Designing a minibinder for an FHA domain-containing protein

The starting design is a helical minibinder of 66 residues with no confidently predicted position on its target, an FHA domain-containing protein from an Acidobacteriota bacterium. The target sequence may cover just one domain of that protein.

Target: MRVRFNNFILDTERRELLRGKEQISLRPKALDLLRILIENRPKAVAQEELYDRLWPKTFVGRANIHKIVHHIREALGDADQTIVRTVYGFGFSFAATAFDEEGIAPTTRWQLVIGDDEFDLHQGENVIGRERDASVRIDAPSISRRHARIVITSDRATLEDLGSKNGTMVRGRRTRLTELSDGDEILFGDVAAKLRAVRPARSTETIR

Starting design: QFFDGLPSYQIDMLFDVLFDALKLFKQGRSPREVEREILSRYDRESRELIRRFFRTFDFLALLAAQ

Predicted structure:
Amino acid sequence: MRVRFNNFILDTERRELLRGKEQISLRPKALDLLRILIENRPKAVAQEELYDRLWPKTFVGRANIHKIVHHIREALGDADQTIVRTVYGFGFSFAATAFDEEGIAPTTRWQLVIGDDEFDLHQGENVIGRERDASVRIDAPSISRRHARIVITSDRATLEDLGSKNGTMVRGRRTRLTELSDGDEILFGDVAAKLRAVRPARSTETIR
Amino acid sequence: QFFDGLPSYQIDMLFDVLFDALKLFKQGRSPREVEREILSRYDRESRELIRRFFRTFDFLALLAAQ
Repeated sequence: MRVRFNNFILDTERRELLRGKEQISLRPKALDLLRILIENRPKAVAQEELYDRLWPKTFVGRANIHKIVHHIREALGDADQTIVRTVYGFGFSFAATAFDEEGIAPTTRWQLVIGDDEFDLHQGENVIGRERDASVRIDAPSISRRHARIVITSDRATLEDLGSKNGTMVRGRRTRLTELSDGDEILFGDVAAKLRAVRPARSTETIR
Repeated sequence: QFFDGLPSYQIDMLFDVLFDALKLFKQGRSPREVEREILSRYDRESRELIRRFFRTFDFLALLAAQ
């Protein structure tokens, strides 16, 4: 998992906290605590749960969670407690805006199925139409030269009709702009298509 | 007075101690049971500070008066 927040990146697989290009040093338990809060964001994590997860089956030598949070706050420059928030009487939460980055995780491959043909959709813009250089070329009378486009951004697919003569239907409804899902049925004019999302097989992805 | 010179994380910890103690007491624990449970959650350094906090404010007597 790679997560960006403010000017930091936490890479849990490499066990690294970065500020720009600089690695910020945190003790292993502090890194683990920060990871747990980020994984559960925006929900607060109970102090007892943090103890149980950080020191499983250990009753002697438990460290003060507040001291570990203090060290995290020092490393992040979080004097105002806007990144890690204390919920008194309960625990802590990660309160900063964070963005997941696709590090090593597999990406979804999107395909458009038309009759017996399968068309792989690439990241970014995929134009559907009759013109020769369309990403998905359909040579049929009901298809406009530039009929529609499917934009793939990470794991999301969005369809936009480009002012086609005969329109575009998604899930049985005439549509100008909509998000698409695996298995959606699409009509480009009279031509039936089905969207298919293929996720590569992977070991358990830890999103918690 | 008591809080003079304490780092903010220790003051935050003492507020958590206060909230947890009240919660345990409202659940029917005796003041002595509340103290024992709270102290079991912290390291030696924190326990000594928490004991001083309880003595300074006579916290167990305040709970018993509830």

All structures and binding changes here are computed, not measured, and reflect how a structure prediction model rates each variant's interface. Each step makes one or more substitutions in the binder and is compared with the best design so far.

1. What does D20E, in the binder's first helix, do? Predicted affinity stays about the same. Glutamate keeps the negative charge and adds a little reach, but the binder has no reliable placement with either residue, so there are no contacts to compare. The starting design stays.

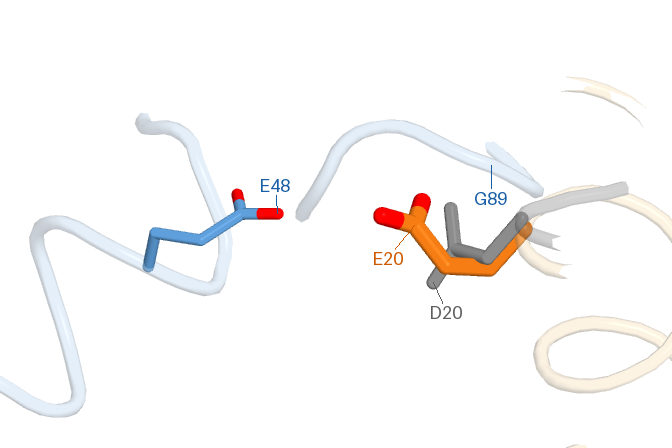
D20E near target E48 and G89, with the old side chain in gray, the new one in orange and target residues in blue. Each close-up shows one of several predicted models, with close polar atoms joined by dashes; a bond that most other predictions lack is treated as absent in the text.

2. What follows from D16K, one turn earlier in that helix? Predicted affinity falls. The substitution reverses a charge, which may be unwelcome here, but neither version docks convincingly and no contact can explain the loss. D16 is retained.

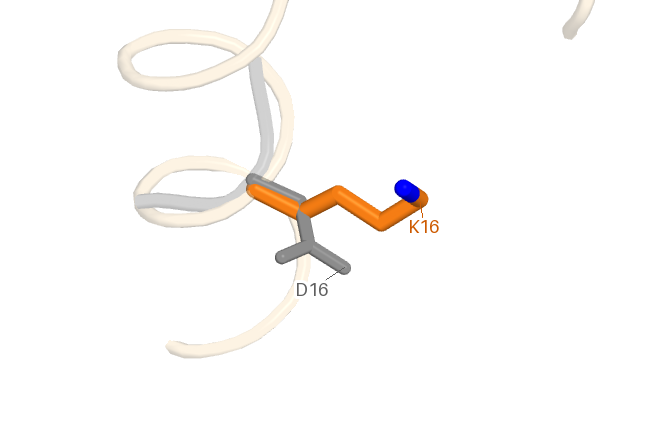
D16K, with the old binder laid onto the new pose and no target residue near enough to draw.

3. How does Y9W+D20T, both in the first helix, fare? It brings a large predicted gain. The binder now takes up a defined position, with W9 resting against H66, K67 and H70 on a target helix and T20 just grazing target G89. Tryptophan's broad ring suits histidine rings and the hydrocarbon stem of lysine, so it plausibly acts as an anchor. Removing the charge at position 20 could also help, and the two effects cannot be separated. Both substitutions are carried forward.

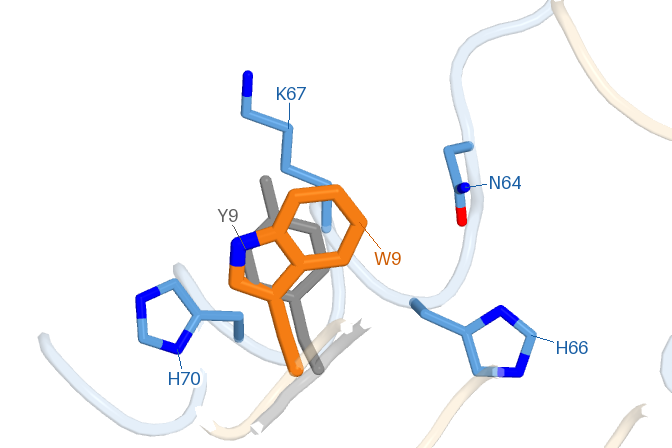
Y9W beside target N64, H66, K67 and H70.

4. What is the effect of L60E, in the binder's fourth helix? Predicted affinity is essentially unchanged. Neither leucine nor glutamate makes lasting contact with the target, which probably explains why so different a side chain matters so little. L60 stays.

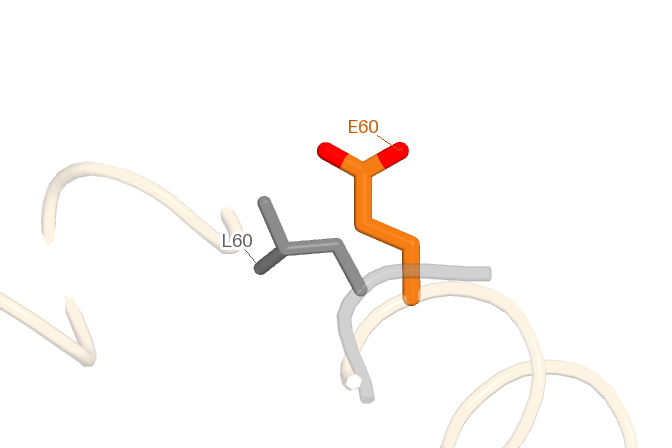
L60E, with no target residue close enough to be shown.

5. What comes of D12E+K23Q, both in the first helix? There is no clear predicted gain or loss. Like D12, E12 forms a salt bridge with target R73, hydrogen-bonds to T86 and lies against T86 and Y88, though it lacks the hydrogen bond to Y88. Q23 settles against target G89, which K23 only brushed, and binder W9 adds contact with target N64. These small shifts may offset one another, and neither substitution is kept.

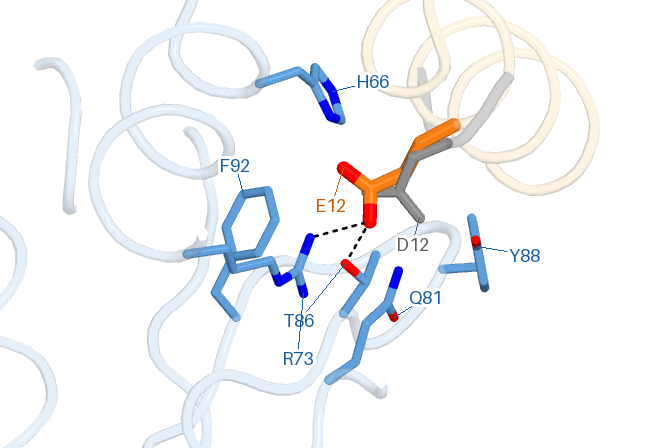
D12E among target residues including H66, R73, T86 and Y88.

6. How does the design respond to Q1S+D12E+F15R, at the binder's tip and in its first helix? Predicted affinity rises. Position 1 stays clear of the target. E12 keeps hydrogen bonds to target T86 and Y88 but gives up the R73 salt bridge and the packing on T86. R15 lies against Y88, as F15 did, and adds a hydrogen bond to it; arginine can both cover an aromatic ring and bond to a hydroxyl. In the second helix, binder R41 gains contacts with target E48 and Y51, although binder E37 comes near the like-charged E48. R15 is a plausible contributor but is never tested alone. All three substitutions are carried forward.

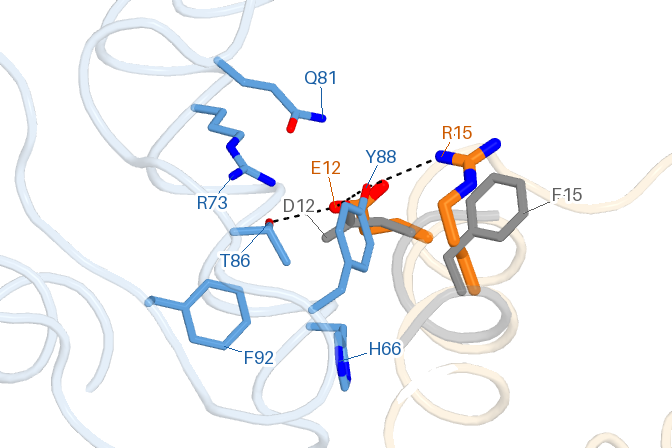
D12E and F15R with nearby target residues, including R73, T86 and Y88.

7. What happens with M13L, in the first helix? The result is a predicted loss. Leucine touches target H66 just as methionine does, but binder R41 loses its packing on target E48 and its backbone hydrogen bond to Y51, and binder Y42 leaves H66. Leucine's forked end may fit this spot less well than flexible methionine, disturbing the neighboring part of the interface. M13 is retained.

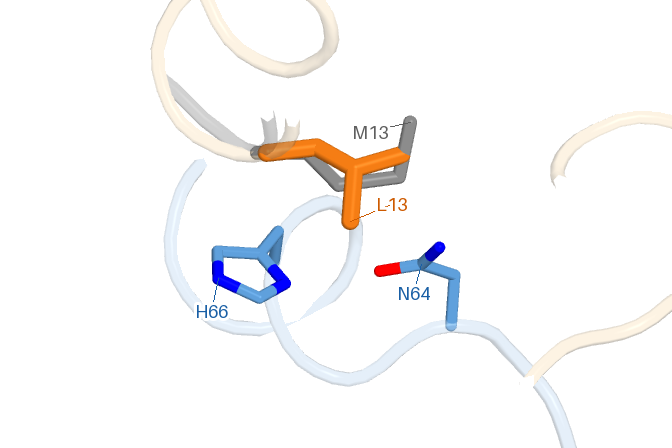
M13L next to target N64 and H66.

8. Where does W9Y+Q10E+E12D, all in the first helix, lead? Predicted affinity drops. Y9 still meets target H66, K67 and H70 but no longer reaches N64, and binder Y42 also loses N64. Position 10 has no lasting contact either way. D12 restores the salt bridge to target R73, so that bridge does not guarantee a better prediction. The smaller ring at position 9 is a reasonable suspect, though the added charge at position 10 could also matter. None of the three is kept.

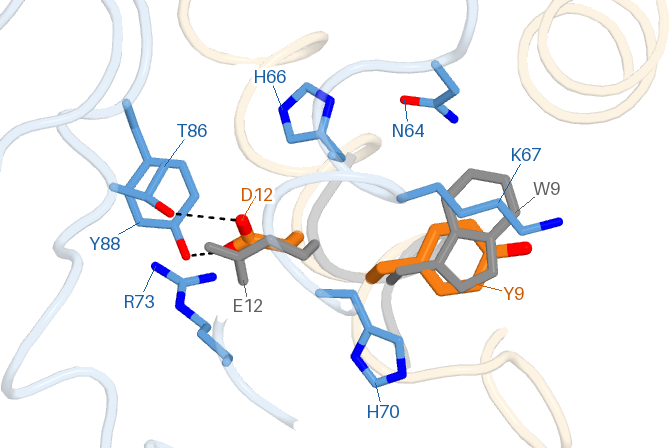
E12D and W9Y with target N64, H66, K67, H70, R73, T86 and Y88.

9. What does E12K, in the first helix, do to the complex? Predicted affinity falls sharply. E12 hydrogen-bonds to target T86 and Y88, whereas with lysine the binder has no dependable position at all. Lysine cannot accept those hydrogen bonds, and its positive charge is probably repelled by the nearby target R73. This site appears to favor an acid, and E12 stays.

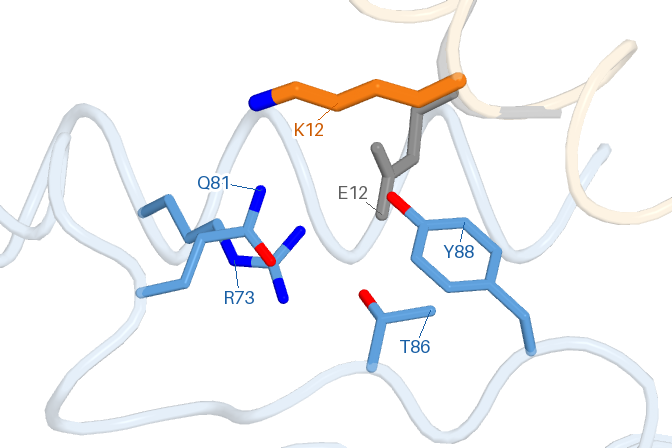
E12K near target R73, Q81, T86 and Y88.

10. What is the outcome of M13L+F19L, both in the first helix? It is a large predicted loss. Beforehand, M13 rests on target H66 and F19 on target Y88; afterward, the model cannot place the binder with confidence. M13L was already unfavorable in step 7, and the steeper fall suggests that F19L adds to the damage, at least in this combination. Both are discarded.

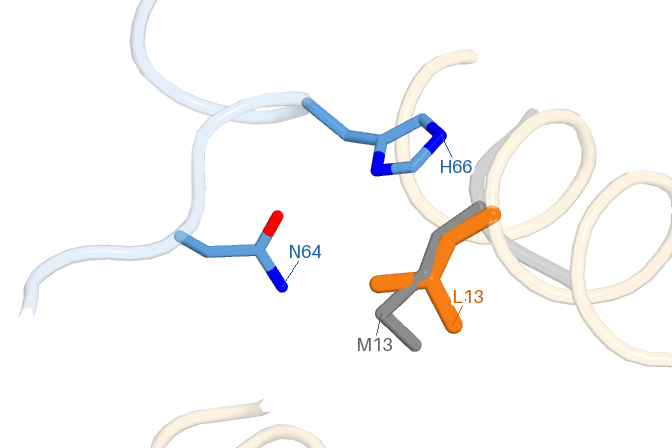
M13L shown with target N64 and H66.

11. How does R41L, in the binder's second helix, perform? Predicted affinity goes up. Leucine gives up arginine's salt bridge with target E48, yet still packs on that residue and keeps the backbone hydrogen bond to target Y51. Binder E37 also no longer sits close to E48. Relief of that repulsion, together with a compact nonpolar contact, may be worth more than a salt bridge that must compete with water. L41 joins the best design so far.

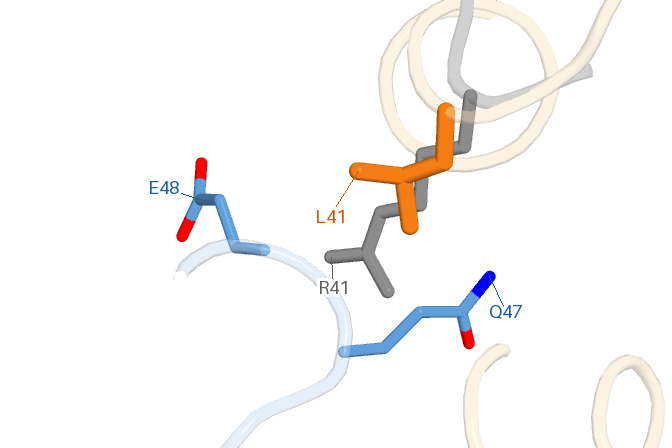
R41L beside target Q47 and E48.

12. What results from F19V+D43E, in the first helix and the loop after the second? This pair gives a predicted gain. V19 keeps the contact with target Y88 and also touches G89, perhaps because a small side chain can nestle closer to that loop. E43 lies against target N64, where the shorter D43 only skimmed R62 and N64. Binder K23 loses a hydrogen bond to the G89 backbone. Either substitution could account for the gain, and both are carried forward.

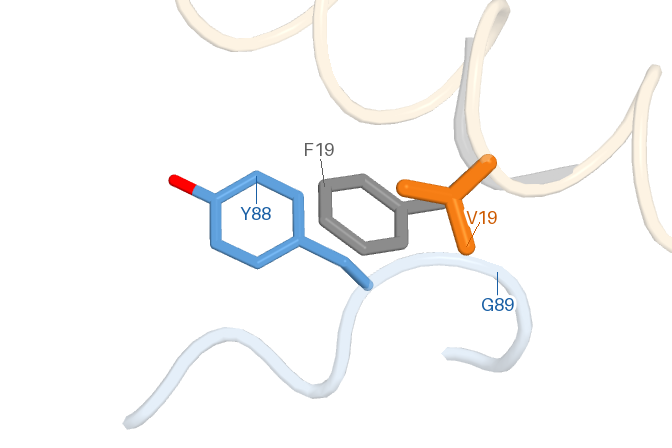
F19V against target Y88 and G89.

13. What does R15P+V19Y+L41W, spanning the first two helices, bring? Predicted affinity declines. P15 and Y19 still touch target Y88, and W41 still touches target E48, but position 19 loses G89 and binder E43 loses N64. Proline tends to disrupt a helix, and the two bulky rings may hold the surfaces apart. The loss cannot be assigned to any one substitution, and all are dropped.

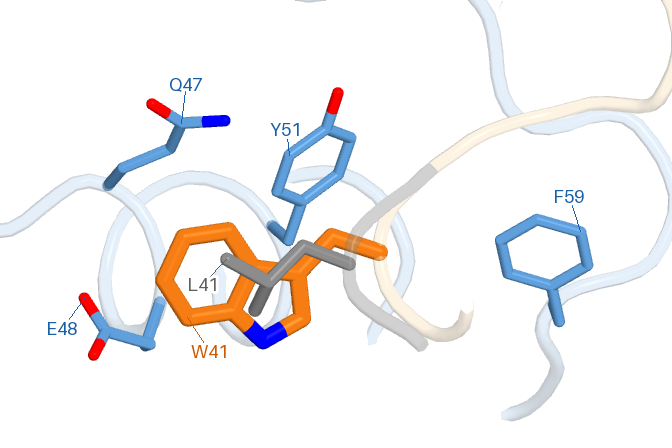
L41W with target Q47, E48, Y51 and F59.

14. How does W9Y+L41Q, in the first and second helices, turn out? The predicted loss is large. Y9 touches the same target residues as W9, namely N64, H66, K67 and H70, and binder K23 regains its bond to the G89 backbone. Q41, however, only grazes target Q47, E48 and Y51, whereas L41 sat firmly on E48. Weaker packing by the polar glutamine may contribute, as may the smaller ring at position 9, which also features in the loss at step 8. W9 and L41 stay.

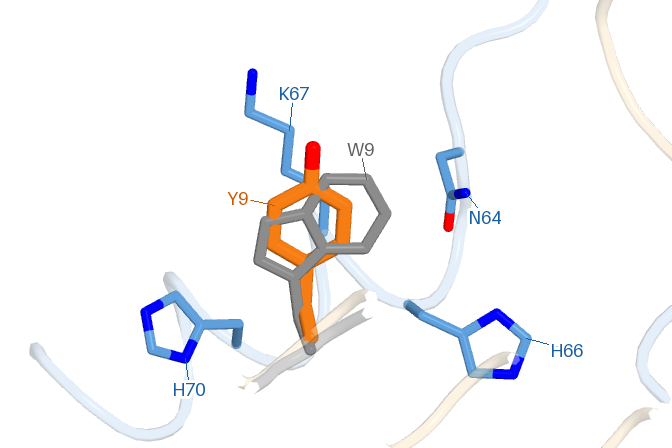
W9Y alongside target N64, H66, K67 and H70.

15. What is the effect of M13T, in the first helix? Predicted affinity rises. Threonine keeps the contact with target H66, and its hydroxyl can do something neither methionine nor leucine can: hydrogen-bond to target N64. Binder L41 also gains a backbone hydrogen bond to target R62. Binder W9 and Y42 stop packing on H66, and D16 on Y88, but a small polar side chain seems to suit this polar spot well enough to compensate. T13 is carried forward.

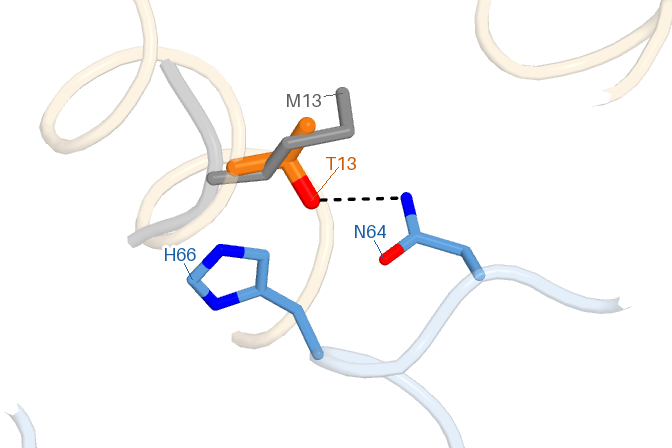
M13T between target N64 and H66.

16. What follows from D16E, in the first helix? Predicted affinity falls steeply. D16 packs on target H66 and hydrogen-bonds to both H66 and the G89 backbone. E16 bonds to target Q47 instead, and the whole binder shifts. Binder W9 loses N64, E12 loses its bond to Y88 and T13 leaves H66. New contacts from W9 and E12 to H66, and a backbone bond from E43 to target R62, do not make up for this. The charge is unchanged, so aspartate's shorter reach is probably what matters. D16 stays.

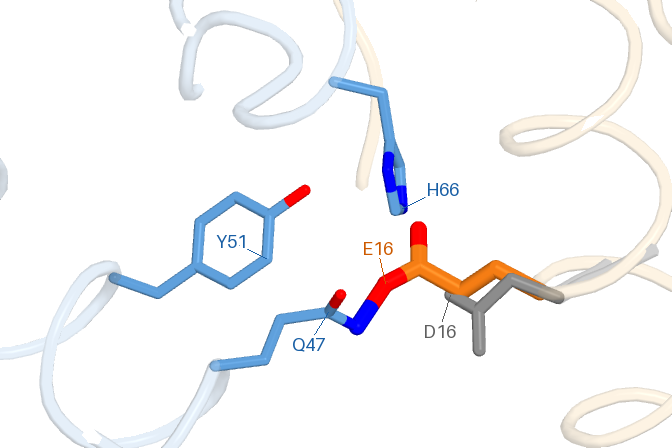
D16E near target Q47, Y51 and H66, with the old binder laid onto the new pose.

The best design overall comes from step 15 and carries Q1S+Y9W+D12E+M13T+F15R+F19V+D20T+R41L+D43E. Its interface is confidently modelled, and its predicted affinity is far above that of the starting design.

Final design: SFFDGLPSWQIETLRDVLVTALKLFKQGRSPREVEREILSLYERESRELIRRFFRTFDFLALLAAQ

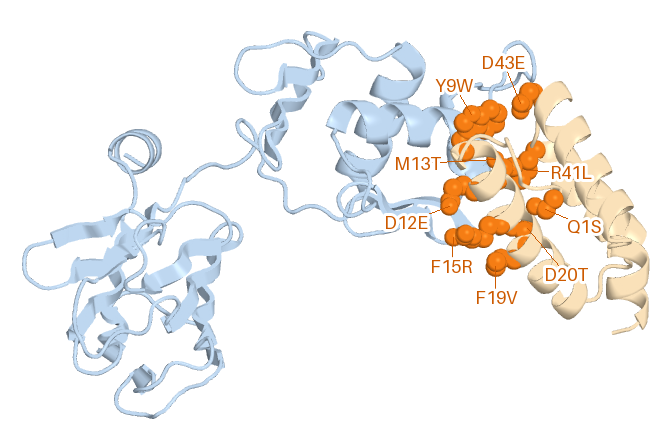
The whole final complex, with the target in pale blue, the binder in pale orange and side chains that differ from the start as orange spheres.

The predictions favor a binder whose first helix spans the target's N64 to H70 stretch and its Y88 and G89 loop. On the first patch, they favor tryptophan at binder position 9 against target N64, K67 and H70, beside S8 bonding to H70, and a small hydroxyl side chain at 13 that bonds to N64 and rests on H66. A short aspartate at 16 links H66 to the G89 backbone. Target Y88 is met by an acid at 12, arginine at 15 and a compact valine at 19, while binder K23 bonds to the G89 backbone. The preferences at 9, 15 and 19 are less certain, since they come from combined substitutions.

A second stretch of the binder completes the modelled interface. Position 41 favors nonpolar leucine against target E48 and Y51, with its backbone bonded to R62. Binder Y42 bonds to target Q47, and Y42, E43 and S46 gather around target N64.

The predictions argue against lysine at 12, leucine at 13, and either glutamate or lysine at 16. With less certainty, they also disfavor tyrosine at 9, proline at 15, leucine or tyrosine at 19, and tryptophan or glutamine at 41. Close fit and well-placed hydrogen bonds appear to count for more here than salt bridges to target R73 or E48.